Q: What are the target and the starting design?

A: The target is a thioredoxin family protein, or possibly one domain of it, from an unclassified Salinisphaera: MIGTTRLTPQALEQRLADGGRPLLVTFIKPDCPWCERQIPQLEELAAQWGDRVDIALVDLADDPSLVQTHELRGAPTLMLFQDGQRLGVKNGFQRRQQLDAFLQHHAGDAA

The starting binder is a nanobody: QVQLQESGGGLVQPGGSLRLSCAASGTLARIWEIGWYRQAPGKERELVASINFFGYVLYAESVEGRFTISRDNVKNTLYLQMNSLKPEDTAMYYCRDEWNDSWGQGTQVTVSS

Numbering is sequential along each chain, not by an antibody scheme. All structures and changes in binding here are computed predictions, unconfirmed by measurement.

Q: How does the nanobody sit?

A: Its CDR2 residues S50, N52, Y56 and L58 gather around the target's helical W34, joined by E33 of CDR1, while framework L47 rests on target P33. In CDR1, W32 lies against target R73, G74 and N91. In CDR3, W99 nestles among target K29, L60, V67 and the L72 to A75 loop, R96 and E98 hydrogen-bond to the target, and D101 forms a salt bridge with target K29.

Q: What does I51M in CDR2 do?

A: It is predicted to be deleterious. Either side chain only grazes target W34, but neighbouring S50 stops packing against that ring. The more flexible methionine may support the loop less well.

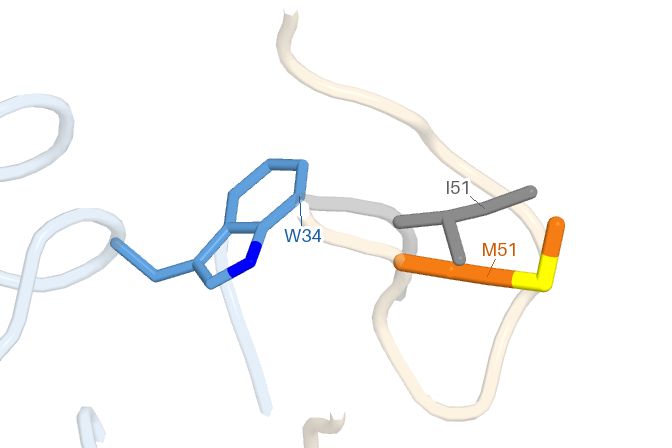
I51M near target W34, with the old side chain gray, the new one orange and target residues blue. Dashes in these pictures mark polar contacts in a single prediction; a bond that most other predictions lack is treated as absent in the text.

Q: And D101N in CDR3?

A: This mutant is expected to be a much weaker binder. The salt bridge to target K29 disappears and binder R96 stops packing on target D31, although binder Y56 picks up target R95. Asparagine is about the size of aspartate, so the missing charge is the likely cause.

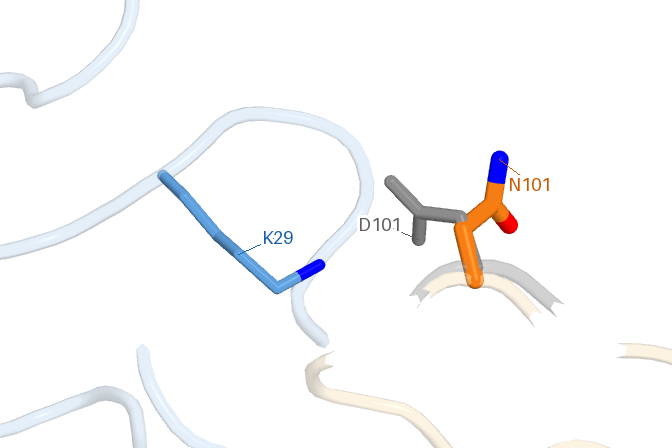
D101N with target K29.

Q: What about F54L in CDR2?

A: The mutation is predicted to be beneficial, and it is carried forward. Phenylalanine just brushes target N91, whereas leucine lightly touches N91, F93 and Q94, and binder Y56 gains packing on target R95. The smaller side chain may let CDR2 settle better against this target loop.

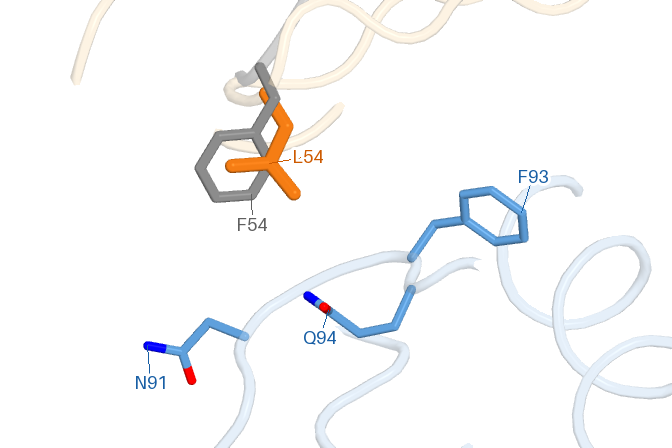
F54L with target N91, F93 and Q94.

Q: How does W32D in CDR1 compare with that design?

A: A weaker binder is expected. Tryptophan covers target R73, G74 and N91, while aspartate hardly reaches R73. A negative charge near the arginine apparently cannot replace a broad ring lying on the surface.

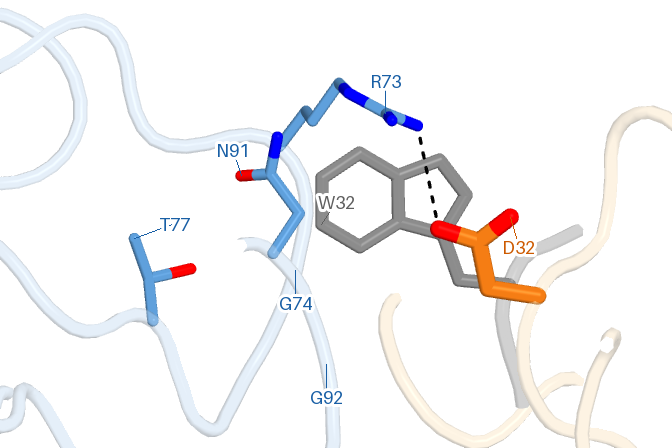
W32D with target R73, G74, T77, N91 and G92.

Q: What happens with E98F in CDR3?

A: It is predicted to be strongly deleterious. The backbone hydrogen bond to target K29 survives, and the ring adds packing on target K29, D31, C32 and P33. However, binder D101 loses its salt bridge, and binder R96 is no longer close to K29. The ring probably disturbs this charged cluster at a cost the packing cannot repay.

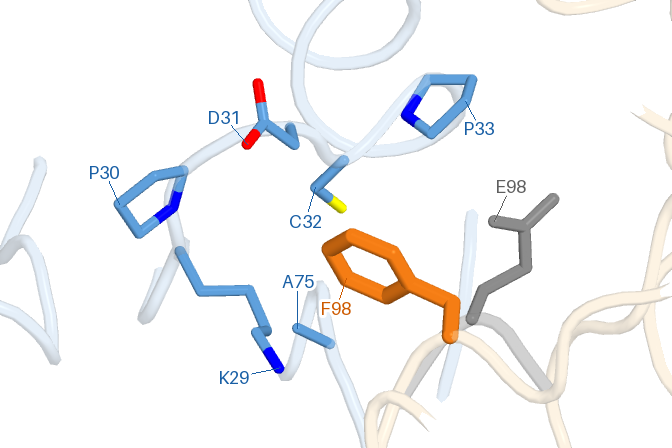
E98F with target K29 through P33 and A75.

Q: And R96P, in the same loop?

A: A far weaker binder is expected, and the mutant cannot be placed reliably on the target. Arginine hydrogen-bonds to the backbone of target D31, despite sitting near the positive K29. Proline cannot donate that bond and may also distort CDR3.

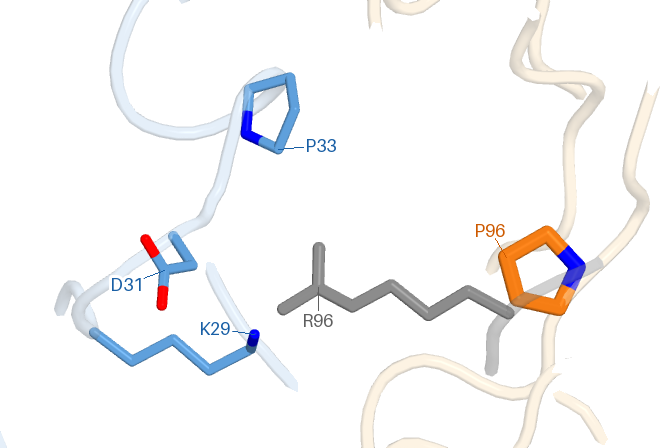
R96P with target K29, D31 and P33.

Q: What does F53L in CDR2 do?

A: The prediction is that it is deleterious. Phenylalanine rests on target N91 and G92, but leucine makes no lasting contact, and binder W32 loses target R73 and G74. The ring may both cover the target loop and hold W32 in place.

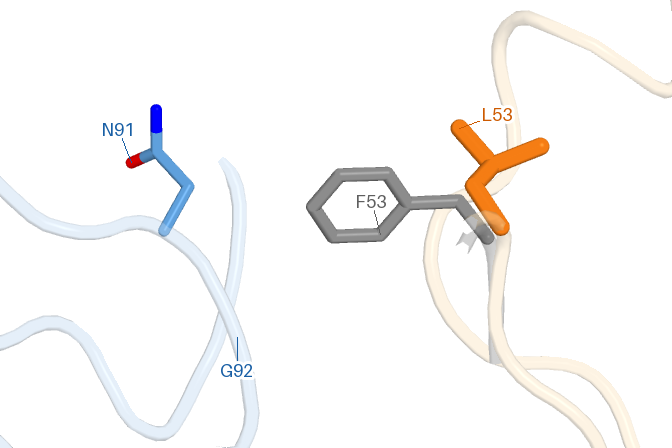
F53L with target N91 and G92.

Q: What about Y56P in CDR2?

A: This mutation is predicted to be highly deleterious. Tyrosine packs against target W34, F93 and R95 and hydrogen-bonds to target Q98, while proline keeps only W34. Proline also restricts the backbone and removes its amide hydrogen, which could strain CDR2.

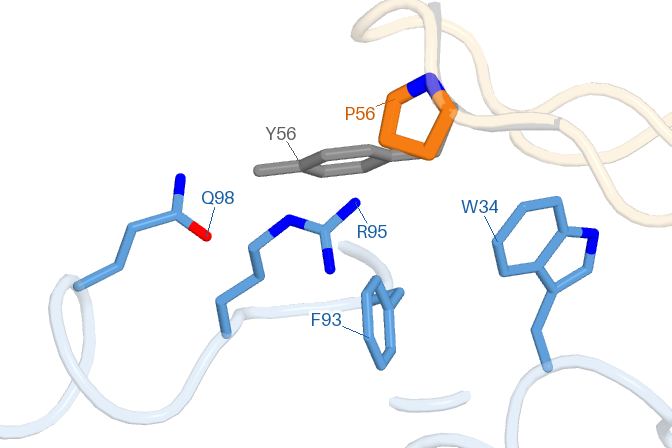
Y56P with target W34, F93, R95 and Q98.

Q: How does L58F in CDR2 fare?

A: It is expected to bind much more weakly, and its position on the target is uncertain. Leucine fits against P33, W34 and R37 on the target helix, where a larger, rigid ring may not have room.

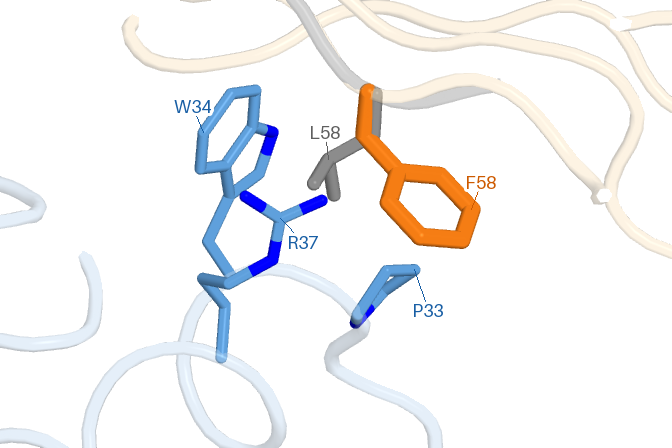
L58F, overlaid on the earlier design's pose, with target P33, W34 and R37.

Q: And I51F?

A: A strongly deleterious effect is predicted, with no dependable binding arrangement. Isoleucine scarcely touches target W34, so direct contacts explain little. As with methionine, a differently shaped side chain may upset the support beneath CDR2.

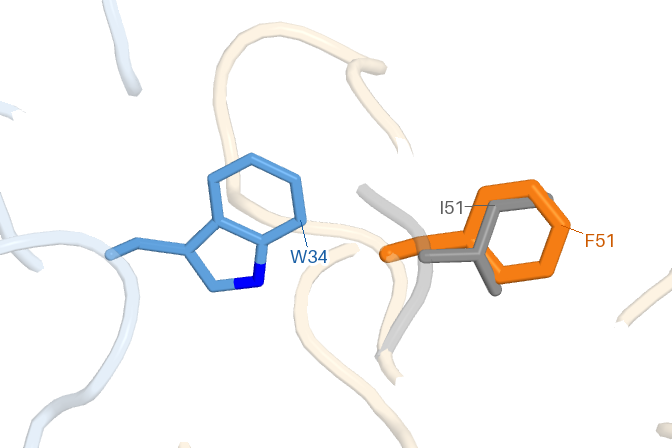
I51F, overlaid on the earlier design's pose, with target W34.

Q: What does L58D do?

A: This mutant is expected to be a far weaker binder, with no trustworthy placement. Aspartate could in principle pair with target R37, but it replaces leucine's nonpolar cover over P33 and W34 with a charge. Taken with L58F, this suggests that both shape and hydrophobicity matter here.

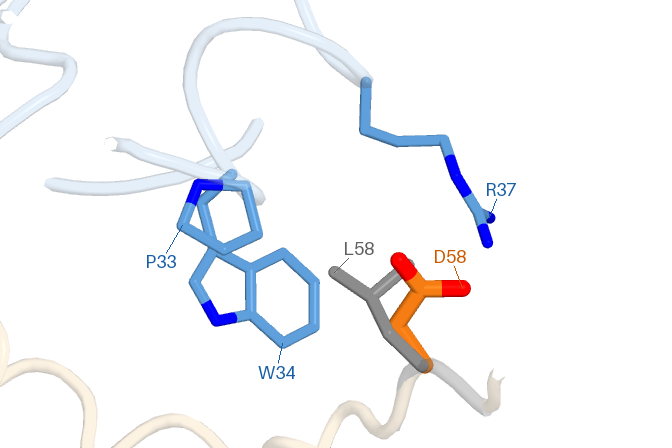
L58D, overlaid on the earlier design's pose, with target P33, W34 and R37.

Q: What about Y56V?

A: It is predicted to be deleterious, though less so than proline. Valine keeps the contact with target W34 and gives up F93, R95 and Q98. Its short, branched side chain may suit this position poorly.

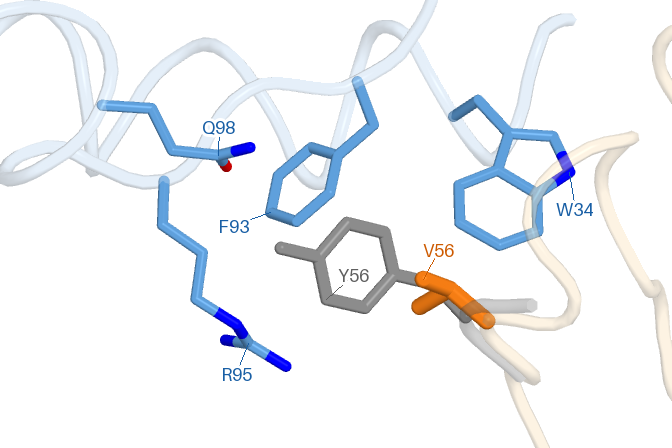
Y56V with target W34, F93, R95 and Q98.

Q: And N52T in CDR2?

A: A much weaker binder is expected, and no convincing pose emerges. Asparagine lies against target W34. Threonine is similar in size but branches next to the backbone and lacks the amide, so it may disturb that fit or the loop's shape.

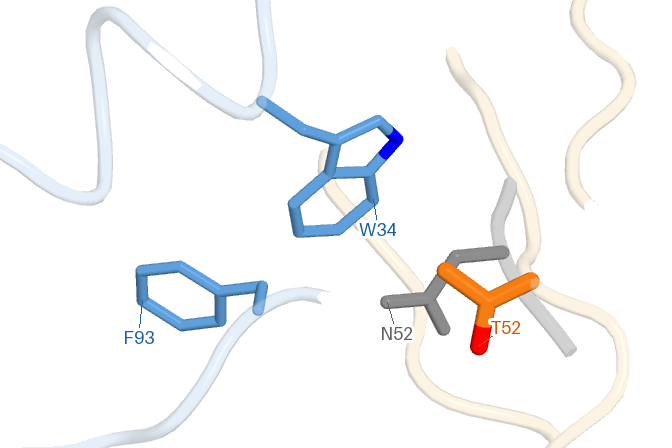
N52T with target W34 and F93.

Q: How does Y56Q fare?

A: It is expected to be a stronger binder, and it joins F54L in the best design so far. Like proline and valine, glutamine keeps only target W34 of tyrosine's partners, so the contacts do not explain the gain. Perhaps a flexible, polar side chain rests on W34 with less strain.

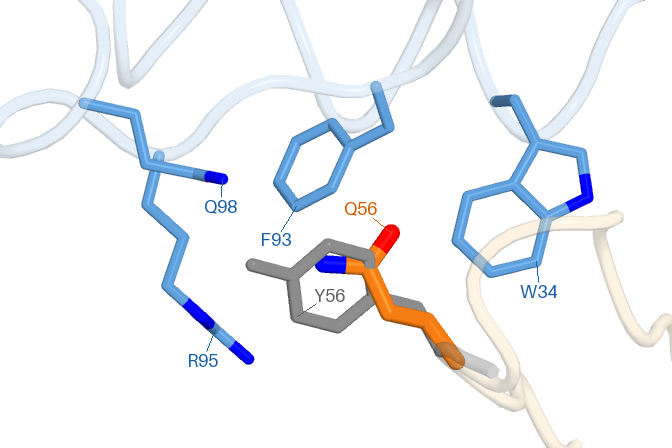
Y56Q with target W34, F93, R95 and Q98.

Q: What does N52W do to that design?

A: The mutation is predicted to be severely deleterious, leaving the pose unresolved. Tryptophan is probably too bulky for the space asparagine fills beside target W34. Since threonine also fares badly, the position seems to need more than just a small residue.

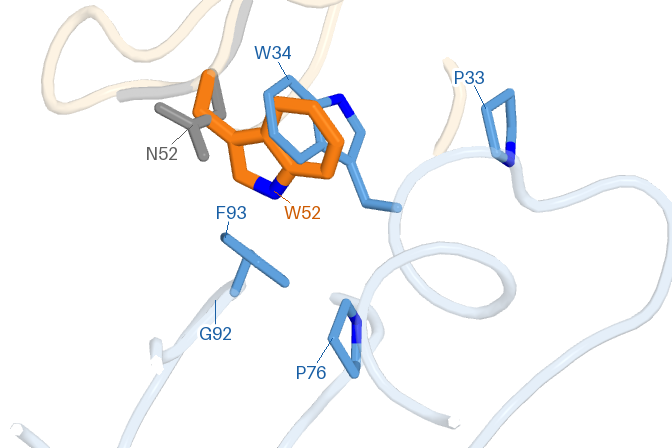
N52W, overlaid on the earlier design's pose, with target P33, W34, P76, G92 and F93.

Q: And W32F?

A: It is predicted to be neutral, so tryptophan stays. Phenylalanine covers the same target residues, R73, G74 and N91. Set beside W32D, this suggests that an aromatic face is what counts.

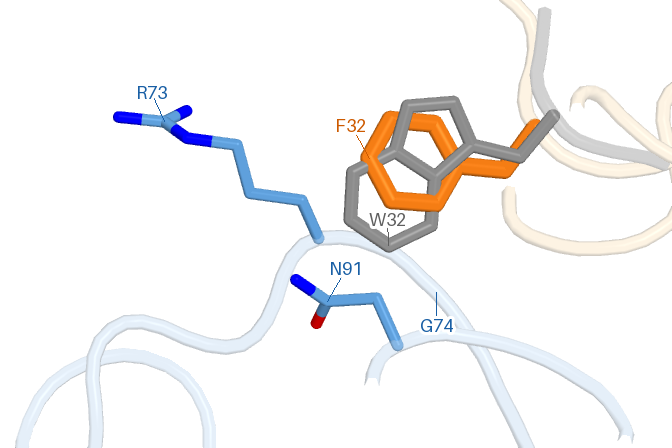
W32F with target R73, G74 and N91.

Q: What about E33H in CDR1?

A: A weaker binder is expected. Histidine packs on target W34 as glutamate does and adds a hydrogen bond to the backbone of target A75, while binder W32 gains target G92. These additions do not account for the loss, though the ring may be awkward to accommodate.

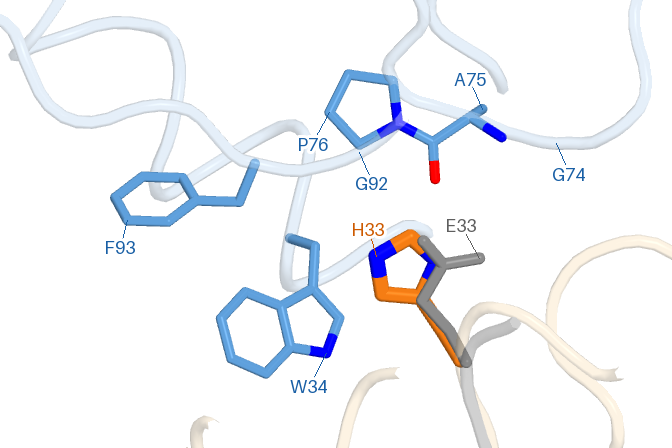
E33H with target W34, G74, A75, P76, G92 and F93.

Q: And E33S?

A: This mutation is predicted to be beneficial and is kept. Serine only skims target W34, and binder S50 stops packing on it. However, binder W32 gains target G92 and a hydrogen bond to the backbone of target A75, and binder E98 packs on target P33. A small residue here probably lets its neighbours sit closer.

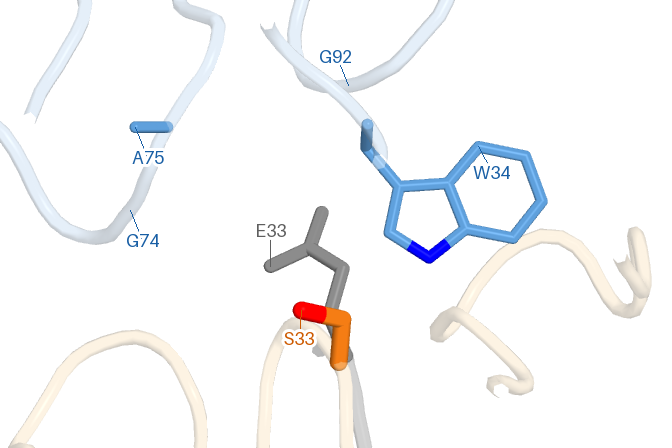
E33S with target W34, G74, A75 and G92.

Q: Which design is best overall?

A: The one combining F54L, Y56Q and E33S. It has a confidently modelled interface and is expected to be a much stronger binder than the starting design.

Its sequence is: QVQLQESGGGLVQPGGSLRLSCAASGTLARIWSIGWYRQAPGKERELVASINFLGQVLYAESVEGRFTISRDNVKNTLYLQMNSLKPEDTAMYYCRDEWNDSWGQGTQVTVSS

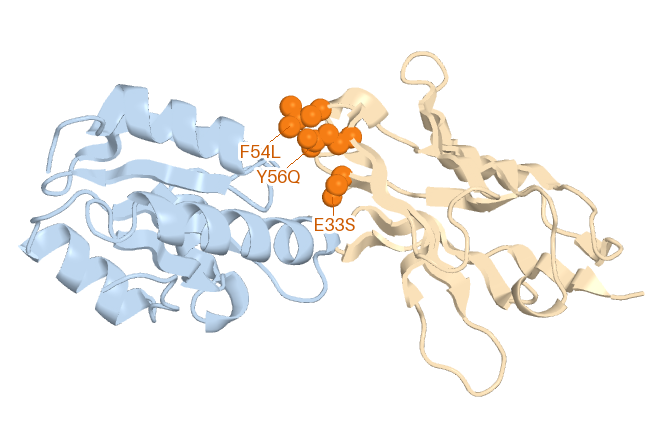
The final complex, with the target pale blue, the binder pale orange and side chains that differ from the start as orange spheres.

Q: What does this target want from a binder?

A: Around target P33, W34 and R37, the predictions favor a close fit from binder N52 and L58, with I51 behind them, a flexible glutamine at 56 and a small serine at 33. Over target R73 to A75, N91 and G92, they favor aromatic rings at binder 32 and 53, with leucine at 54. Near target K29 and D31, they favor the negative charge of D101, flanked by R96 and E98. Binder W99 touches a wide patch of the target, but no mutation tests it.

The predictions argue against proline at binder 56 or 96, valine at 56, threonine at 52, methionine at 51, new rings at 33, 51, 52, 58 or 98, and aspartate at 32 or 58. They favor keeping the salt bridge and fitting the available space over simply adding contacts.